# Fitting a minibinder to a Crp/Fnr family regulator

A phenylalanine near the end of a helix, offering both an aromatic ring and a backbone within reach of a hydrogen bond, was the landmark of this binding site. It belonged to the target, a Crp/Fnr family transcriptional regulator from Eubacteriales, and lay in a hydrophobic patch edged with polar and charged residues.

The target sequence, possibly one domain of the protein: MDRQALPALRHCYLCSGMTDEQILQFMDLAPGTIKLYEKGSLVFQQGDKPERLFVLIKGKACISRDTLAGKRLLIATIDRPGDVFGEVYLFIEEPYEVQAEAEERSVVLELPGTAFTAGTAAPAALGNLLKNNLLRVFAGKAYTLSNRVRVLGCGSIREKIAQYLLQRHSDGPGGVPSREQMAEYMNVARPSLSRELSRMQEEGIIELSGREITVKDQERLESYL

The starting minibinder, 63 residues long: GFPEVMIRIYDIMQEDISQSEKISKVKSLVRSNPDLNRTELKFIVSLMGVVVDDPGAFKDLLN

Co-folded model of the target and the binder:
Amino acid sequence: MDRQALPALRHCYLCSGMTDEQILQFMDLAPGTIKLYEKGSLVFQQGDKPERLFVLIKGKACISRDTLAGKRLLIATIDRPGDVFGEVYLFIEEPYEVQAEAEERSVVLELPGTAFTAGTAAPAALGNLLKNNLLRVFAGKAYTLSNRVRVLGCGSIREKIAQYLLQRHSDGPGGVPSREQMAEYMNVARPSLSRELSRMQEEGIIELSGREITVKDQERLESYL
Amino acid sequence: GFPEVMIRIYDIMQEDISQSEKISKVKSLVRSNPDLNRTELKFIVSLMGVVVDDPGAFKDLLN
Repeated sequence: MDRQALPALRHCYLCSGMTDEQILQFMDLAPGTIKLYEKGSLVFQQGDKPERLFVLIKGKACISRDTLAGKRLLIATIDRPGDVFGEVYLFIEEPYEVQAEAEERSVVLELPGTAFTAGTAAPAALGNLLKNNLLRVFAGKAYTLSNRVRVLGCGSIREKIAQYLLQRHSDGPGGVPSREQMAEYMNVARPSLSRELSRMQEEGIIELSGREITVKDQERLESYL
Repeated sequence: GFPEVMIRIYDIMQEDISQSEKISKVKSLVRSNPDLNRTELKFIVSLMGVVVDDPGAFKDLLN
């Protein structure tokens, strides 16, 4: 039953630190349903009562909100096997304020809301992993949001660049972001970002090599903040 | 703020202390952050009830 889901669950951070056997044990304790969604189908609809969480096995989904004016606002893309979505609304016990739509034919594992308490019935090692992973997921999401808010709160493009470079860690799974991705993250025009990066390189603060940005003068970079 | 509180909650839960002490420290942390809004408080209360396997453990924070 769970062979189809296992490769994706190895990448799911709810299953972080688990062996394959522990992942299968978790699935036995919190039995899920694998469902197929055709392109354009809703996984959940704005206004529905949240009763489960979702894990992408294959395909792609988007999270969006429909406005009263009939426009669709894209909130997030769900495109990696193991991505968890819909889980926040279970904790706040409020109707979905967004919808999830399959952008292509997709396979989704649907877990009951009781999956979060499955660790109570599990051996202590598995139960502790589940609870710690859940907490780490939300702490990690909070950390990511906090980092972006700090950058967006800066007044100038140079301040935003400084904040971004000083707070970044080793690059995530996607590698070094493009200038377009950086500009979107900072909510600035790409040409303005590029021009400011060039000026900072001319001043000896940074060195640019393709997508890579090397800090050459950390003290000066810190002074802008 | 909420992101910093969540990060600190994670750190508290990693400490080598009793669950009773962890619960007490988390409550003290939340109470020292009065800028948390109602939705954020509900989320923390619900999540931490699951994490400590006691749904009522943090409900007094909502009063």

Binder helix 1 lay along the target helix carrying L135, F138 and A142, while binder helix 3 covered the landmark, F91, and its neighbor I92. Nothing was measured in a lab: all structures and effects on binding were computed. At each step, a script mutated the running best, and the variant was compared against it.

## Step 1: Y10R

Y10, on binder helix 1, rested against target L135, R136 and A139. With arginine there, predicted affinity decreased, and the starting design remained the running best. The variant could not be placed reliably. A flexible cation probably made a poor substitute for a ring lying beside the target's own arginine.

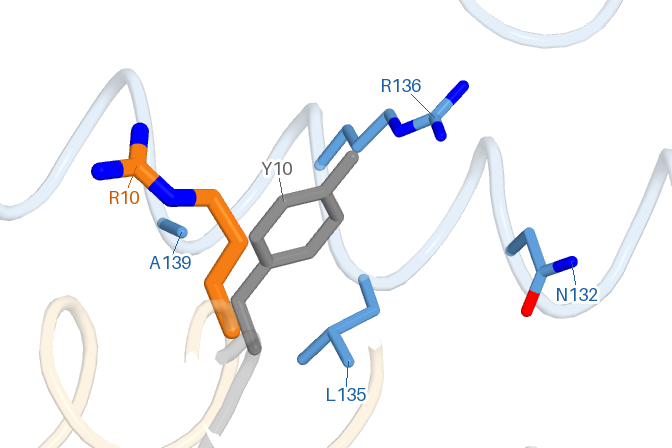
Y10R near target N132, L135, R136 and A139, with the old side chain gray, the new one orange and target residues blue. These views use one predicted model apiece and draw its polar contacts as dashes; the text follows the consensus of the predictions, so the two can differ.

## Step 2: Y10W+V51Q

The same tyrosine became tryptophan, while V51, which touched target L135 from helix 3, became glutamine. The pair outperformed the start in silico and became the running best.

W10 kept the tyrosine's partners and also reached target N132. Q51 stayed against L135, met target K131 and hydrogen-bonded to its backbone, and binder V50 picked up target T117. The broader ring, the new hydrogen bond or both may have helped.

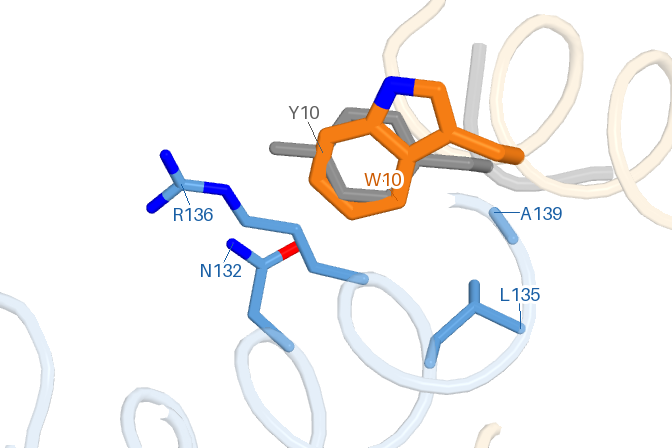
Y10W beside target N132, L135, R136 and A139.

## Step 3: L47P

Proline replaced L47, a helix 3 residue nestled among target F91, L134 and F138. The predicted effect was strongly negative, so leucine stayed. No dependable binding mode emerged. Proline lacks the backbone NH that a helix relies on, and it probably distorted helix 3 while also removing hydrophobic bulk.

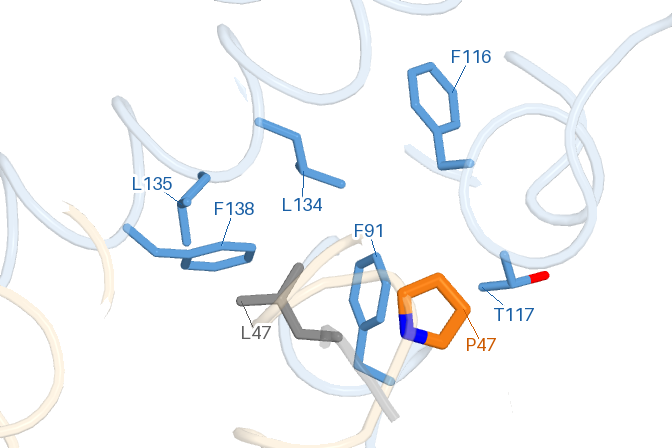
L47P laid onto the earlier design's pose, with target F91, L134 and F138.

## Step 4: I7V+F43Y

Binder I7, touching target A142 and Y143, was shortened to valine, and F43, against target V88, F91, I92 and F138, became tyrosine. Predicted affinity decreased sharply, and both mutations were dropped. The complex was too uncertain to read. A hydroxyl may have been costly in that oily patch, or valine may have left a gap under helix 1.

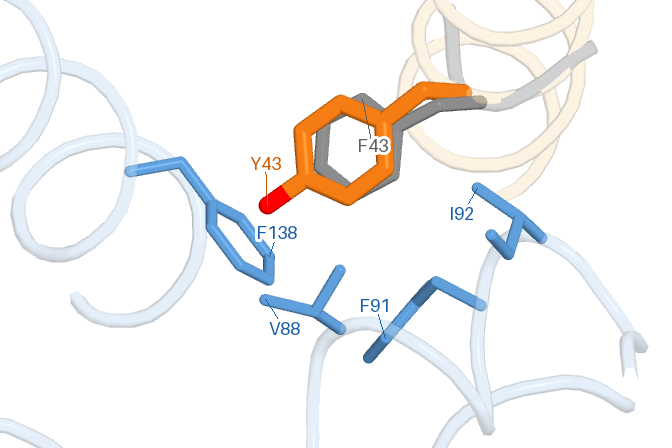
F43Y among target V88, F91, I92 and F138.

## Step 5: E4Y+S46D

Binder E4 hydrogen-bonded to target S146, and binder S46 to the backbone of target F91. Changing them to tyrosine and aspartate was computed to be highly unfavorable, and the running best stood. The variant had no trustworthy placement. Aspartate normally cannot donate a hydrogen bond as serine can, which might matter near a backbone carbonyl, but losing E4 could also have been responsible.

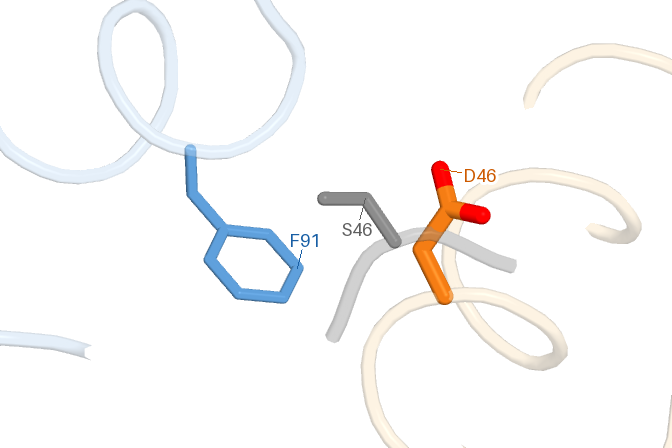
S46D next to target F91.

## Step 6: P3L+Q14Y

These mutations sat at opposite ends of helix 1, where P3 leaned on target A142, L145 and S146 and Q14 hydrogen-bonded to target N132. The variant underperformed badly in silico and was discarded. Its position on the target was unresolved. Both replacements were larger, so crowding at either end was a plausible cause.

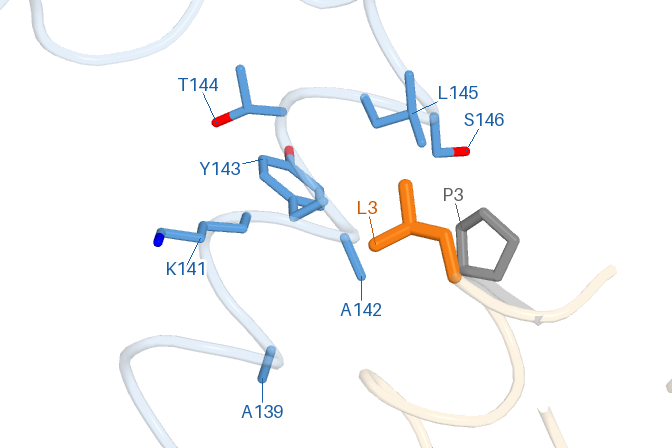
P3L overlaid on the earlier design's pose, near target A142, L145 and S146.

## Step 7: W10E

Glutamate took the place of W10, whose ring spanned target N132, L135, R136 and A139. Predicted affinity decreased steeply, and tryptophan was retained.

E10 formed a salt bridge with R136 and still touched L135, but it no longer reached N132 or A139. Binder Q14 also lost its hydrogen bond to N132. Pairing charges apparently could not repay the loss of a broad aromatic surface.

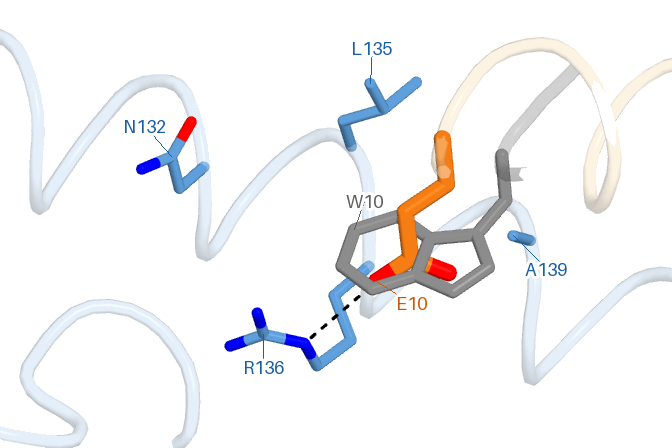
W10E with target N132, L135, R136 and A139.

## Step 8: T39R

T39, on helix 3, lay against target I92 and was changed to arginine. The predicted effect was positive, and R39 joined W10 and Q51 in the running best.

The longer side chain traded I92 for a neighboring target loop, where it lay along E94 and made salt bridges with E94 and E97. Its reach and positive charge probably let it use an acidic patch that threonine had left untouched.

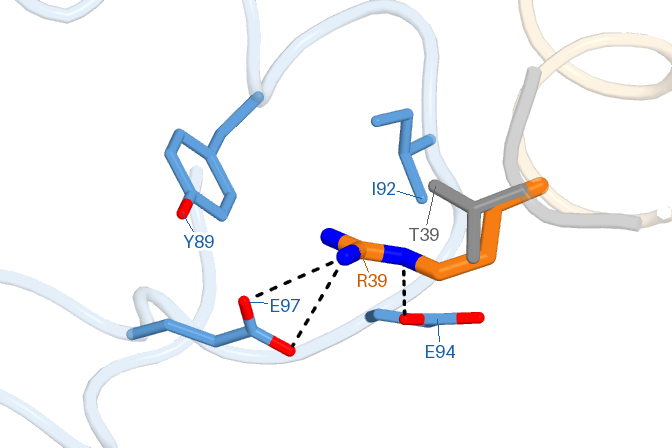
T39R near target Y89, I92, E94 and E97.

## Step 9: D53K

D53, in a binder loop, formed a salt bridge with target K131. Reversing its charge was computed to be very unfavorable, so aspartate remained. The modelled complex gave no reliable contacts, but lysine facing lysine would be expected to turn an attraction into a repulsion.

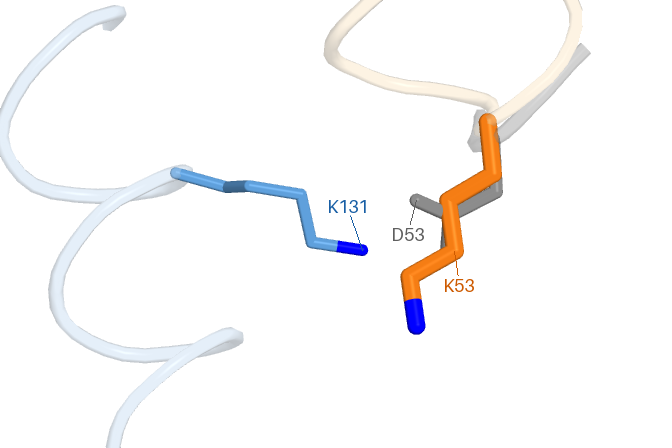
D53K beside target K131.

## Step 10: L47A

Binder L47, still among target F91, L134 and F138, was trimmed to alanine. This variant underperformed the running best by a wide margin in silico and was set aside.

A47 reached only F91, although binder S46 regained a hydrogen bond to that residue's backbone. Because alanine suits helices well, the result suggested that leucine's bulk mattered in itself, beyond any backbone damage from proline in step 3.

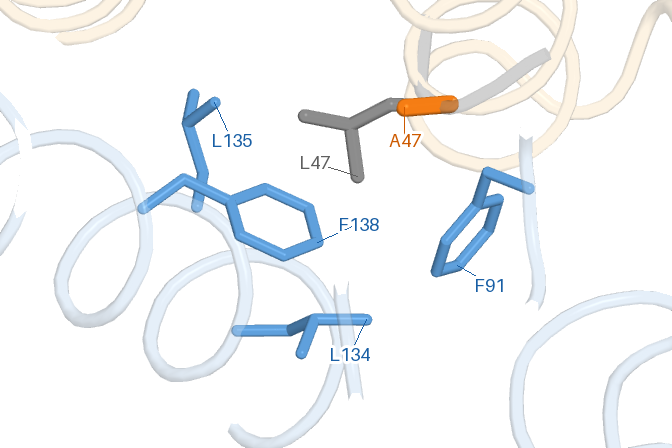
L47A with target F91, L134, L135 and F138.

## Step 11: F43Y+S46T+M48I

On helix 3, F43 contacted target F91, I92 and F138, S46 touched F91, and M48 only grazed target L135. Mutating them together had a strongly negative predicted effect, and none of the changes was kept. No clear arrangement of the complex emerged. F43Y had now appeared in two poor variants, which cast suspicion on its hydroxyl, though it was never tested alone.

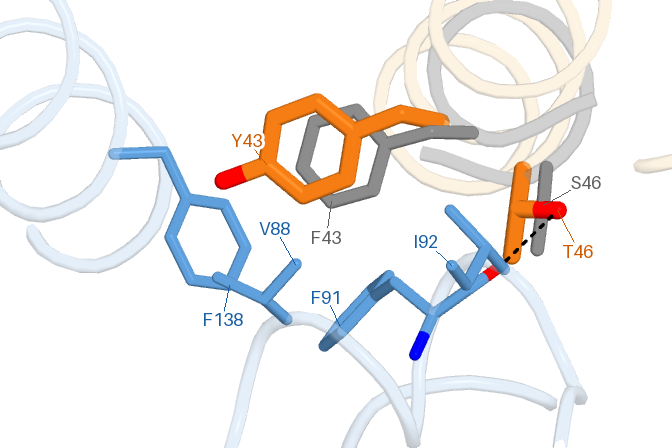
F43Y+S46T near target V88, F91, I92 and F138.

## Step 12: D53Q

Binder D53, the partner of target K131, was swapped for neutral glutamine. A large decrease in predicted affinity followed, leaving the running best unchanged.

Q53 still touched K131 but made no salt bridge, and binder S46 regained its bond to the target F91 backbone. Taken with step 9, this pointed to the negative charge as the useful feature, since merely removing it was costly.

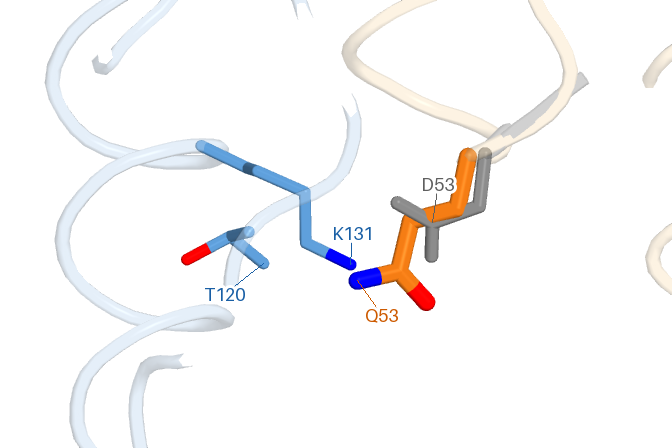
D53Q with target T120 and K131.

## Step 13: R39Y

Tyrosine replaced binder R39, which had been paired with target E94 and E97. The mutation was computed to be unfavorable, and arginine stayed.

Y39 rested against target I92 and E94, and the hydrogen bond from binder S46 to target F91 reappeared. The ring could reach the acidic loop but could not complement its charge, which likely explained the loss.

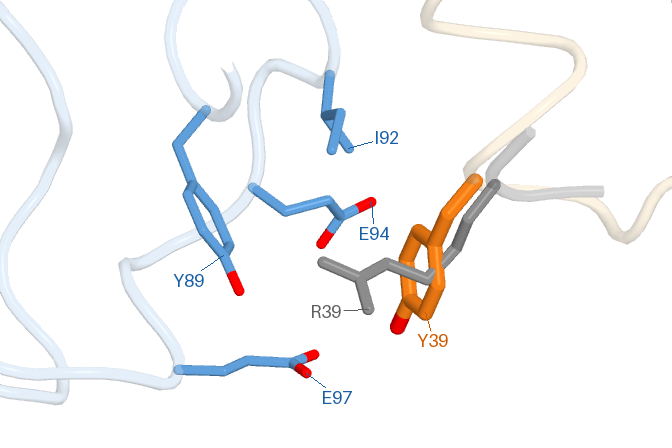
R39Y among target Y89, I92, E94 and E97.

## Step 14: W10R

Binder W10, covering target N132, L135, R136 and A139, became arginine. The variant greatly underperformed in silico and was not carried forward.

R10 held on to only L135 and A139. Binder I7 lost target A142 and Q14 lost its bond to N132, although S46 recovered its bond to target F91. With either charge faring poorly here, the large ring seemed to help seat its neighbors on helix 1 as well as supplying its own contacts.

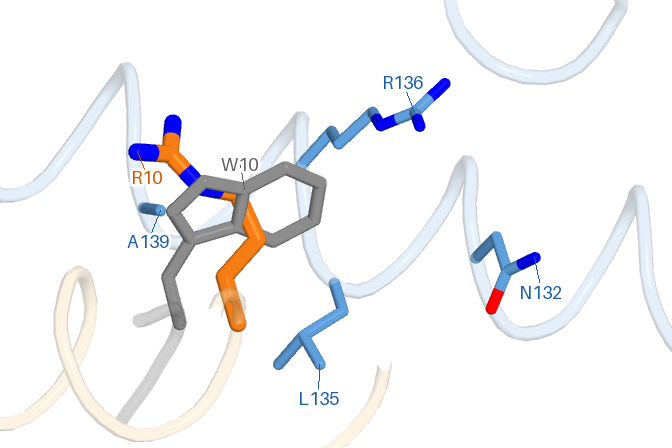
W10R beside target N132, L135, R136 and A139.

## Step 15: R39Q+S46V+D53T

Binder R39 paired with target E94 and E97, S46 touched target F91, and D53 paired with target K131. With glutamine, valine and threonine in their places, predicted affinity decreased greatly, and the running best held. The binder's placement was uncertain. Losing salt bridges at both ends of helix 3 would fit steps 12 and 13, though valine may have contributed too.

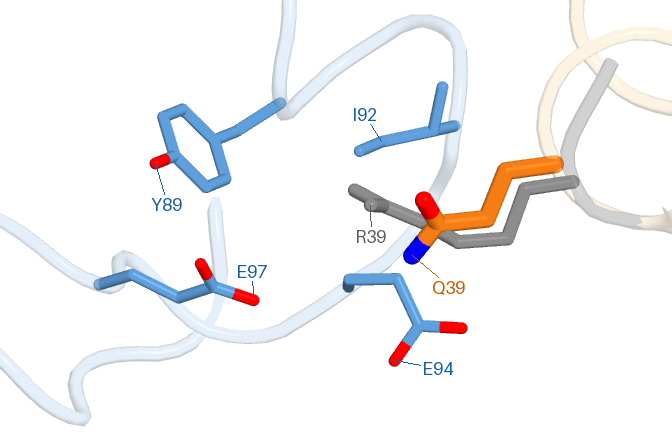
R39Q near target Y89, I92, E94 and E97.

## Step 16: F43L+S46N+G56D

Binder F43, against target F91, I92 and F138, became leucine, and S46, beside F91, became asparagine. G56, a loop residue without lasting target contact, became aspartate. The combination was computed to be favorable and took over as the running best.

L43 kept I92 and F138 while exchanging F91 for target V88. N46 both touched F91 and hydrogen-bonded to its backbone, and binder K42 settled against I92. Leucine may have fitted the patch better, or asparagine's longer donor may have reached the backbone more easily. D56 found no steady partner, so contacts could not explain any part it played. None of these mutations was tested separately.

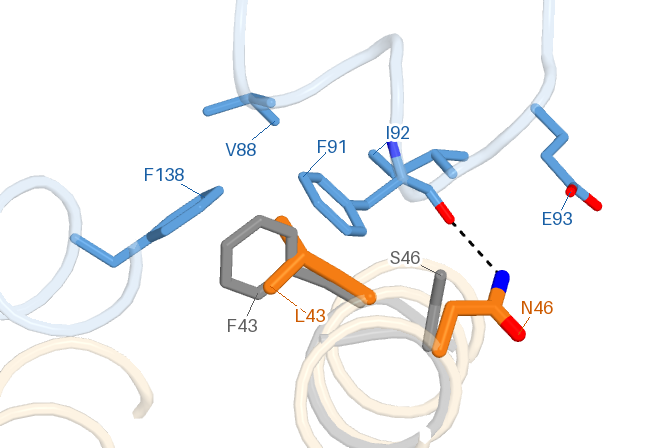
F43L+S46N with target V88, F91, I92 and F138.

## The resulting design

The step 16 variant was the overall best. It carried Y10W+T39R+F43L+S46N+V51Q+G56D, far outperformed the start in silico, and had a confidently predicted interface.

Its sequence: GFPEVMIRIWDIMQEDISQSEKISKVKSLVRSNPDLNRRELKLIVNLMGVQVDDPDAFKDLLN

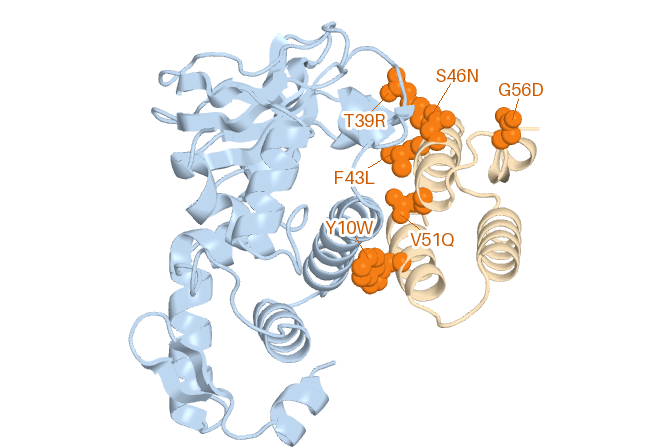
The whole final complex, with the target pale blue, the binder pale orange and side chains that differ from the start as orange spheres.

## What this target wants from a binder

The predictions favored a hydrophobic anchor on each contacting helix. Binder position 10 called for an aromatic ring, tryptophan in the best design, over target L135 and R136. Position 47 called for leucine's bulk among target F91, L134 and F138.

Around that core, they favored complementary charges: arginine at binder position 39 for target E94 and E97, and aspartate at 53 for target K131. Leucine at 43 and amides at 46 and 51, which bonded to the target backbone, also belonged to favorable variants, though their individual value remained unknown.

The changes to avoid, by these predictions, were a charge at position 10, alanine or proline at 47, and removal of the charge at 39 or 53. Tyrosine at 43 and bulkier residues at 3, 4 and 14 were suspect only as parts of combinations. Overall, salt bridges were predicted to help when they flanked the hydrophobic contacts, but not when one displaced an anchor.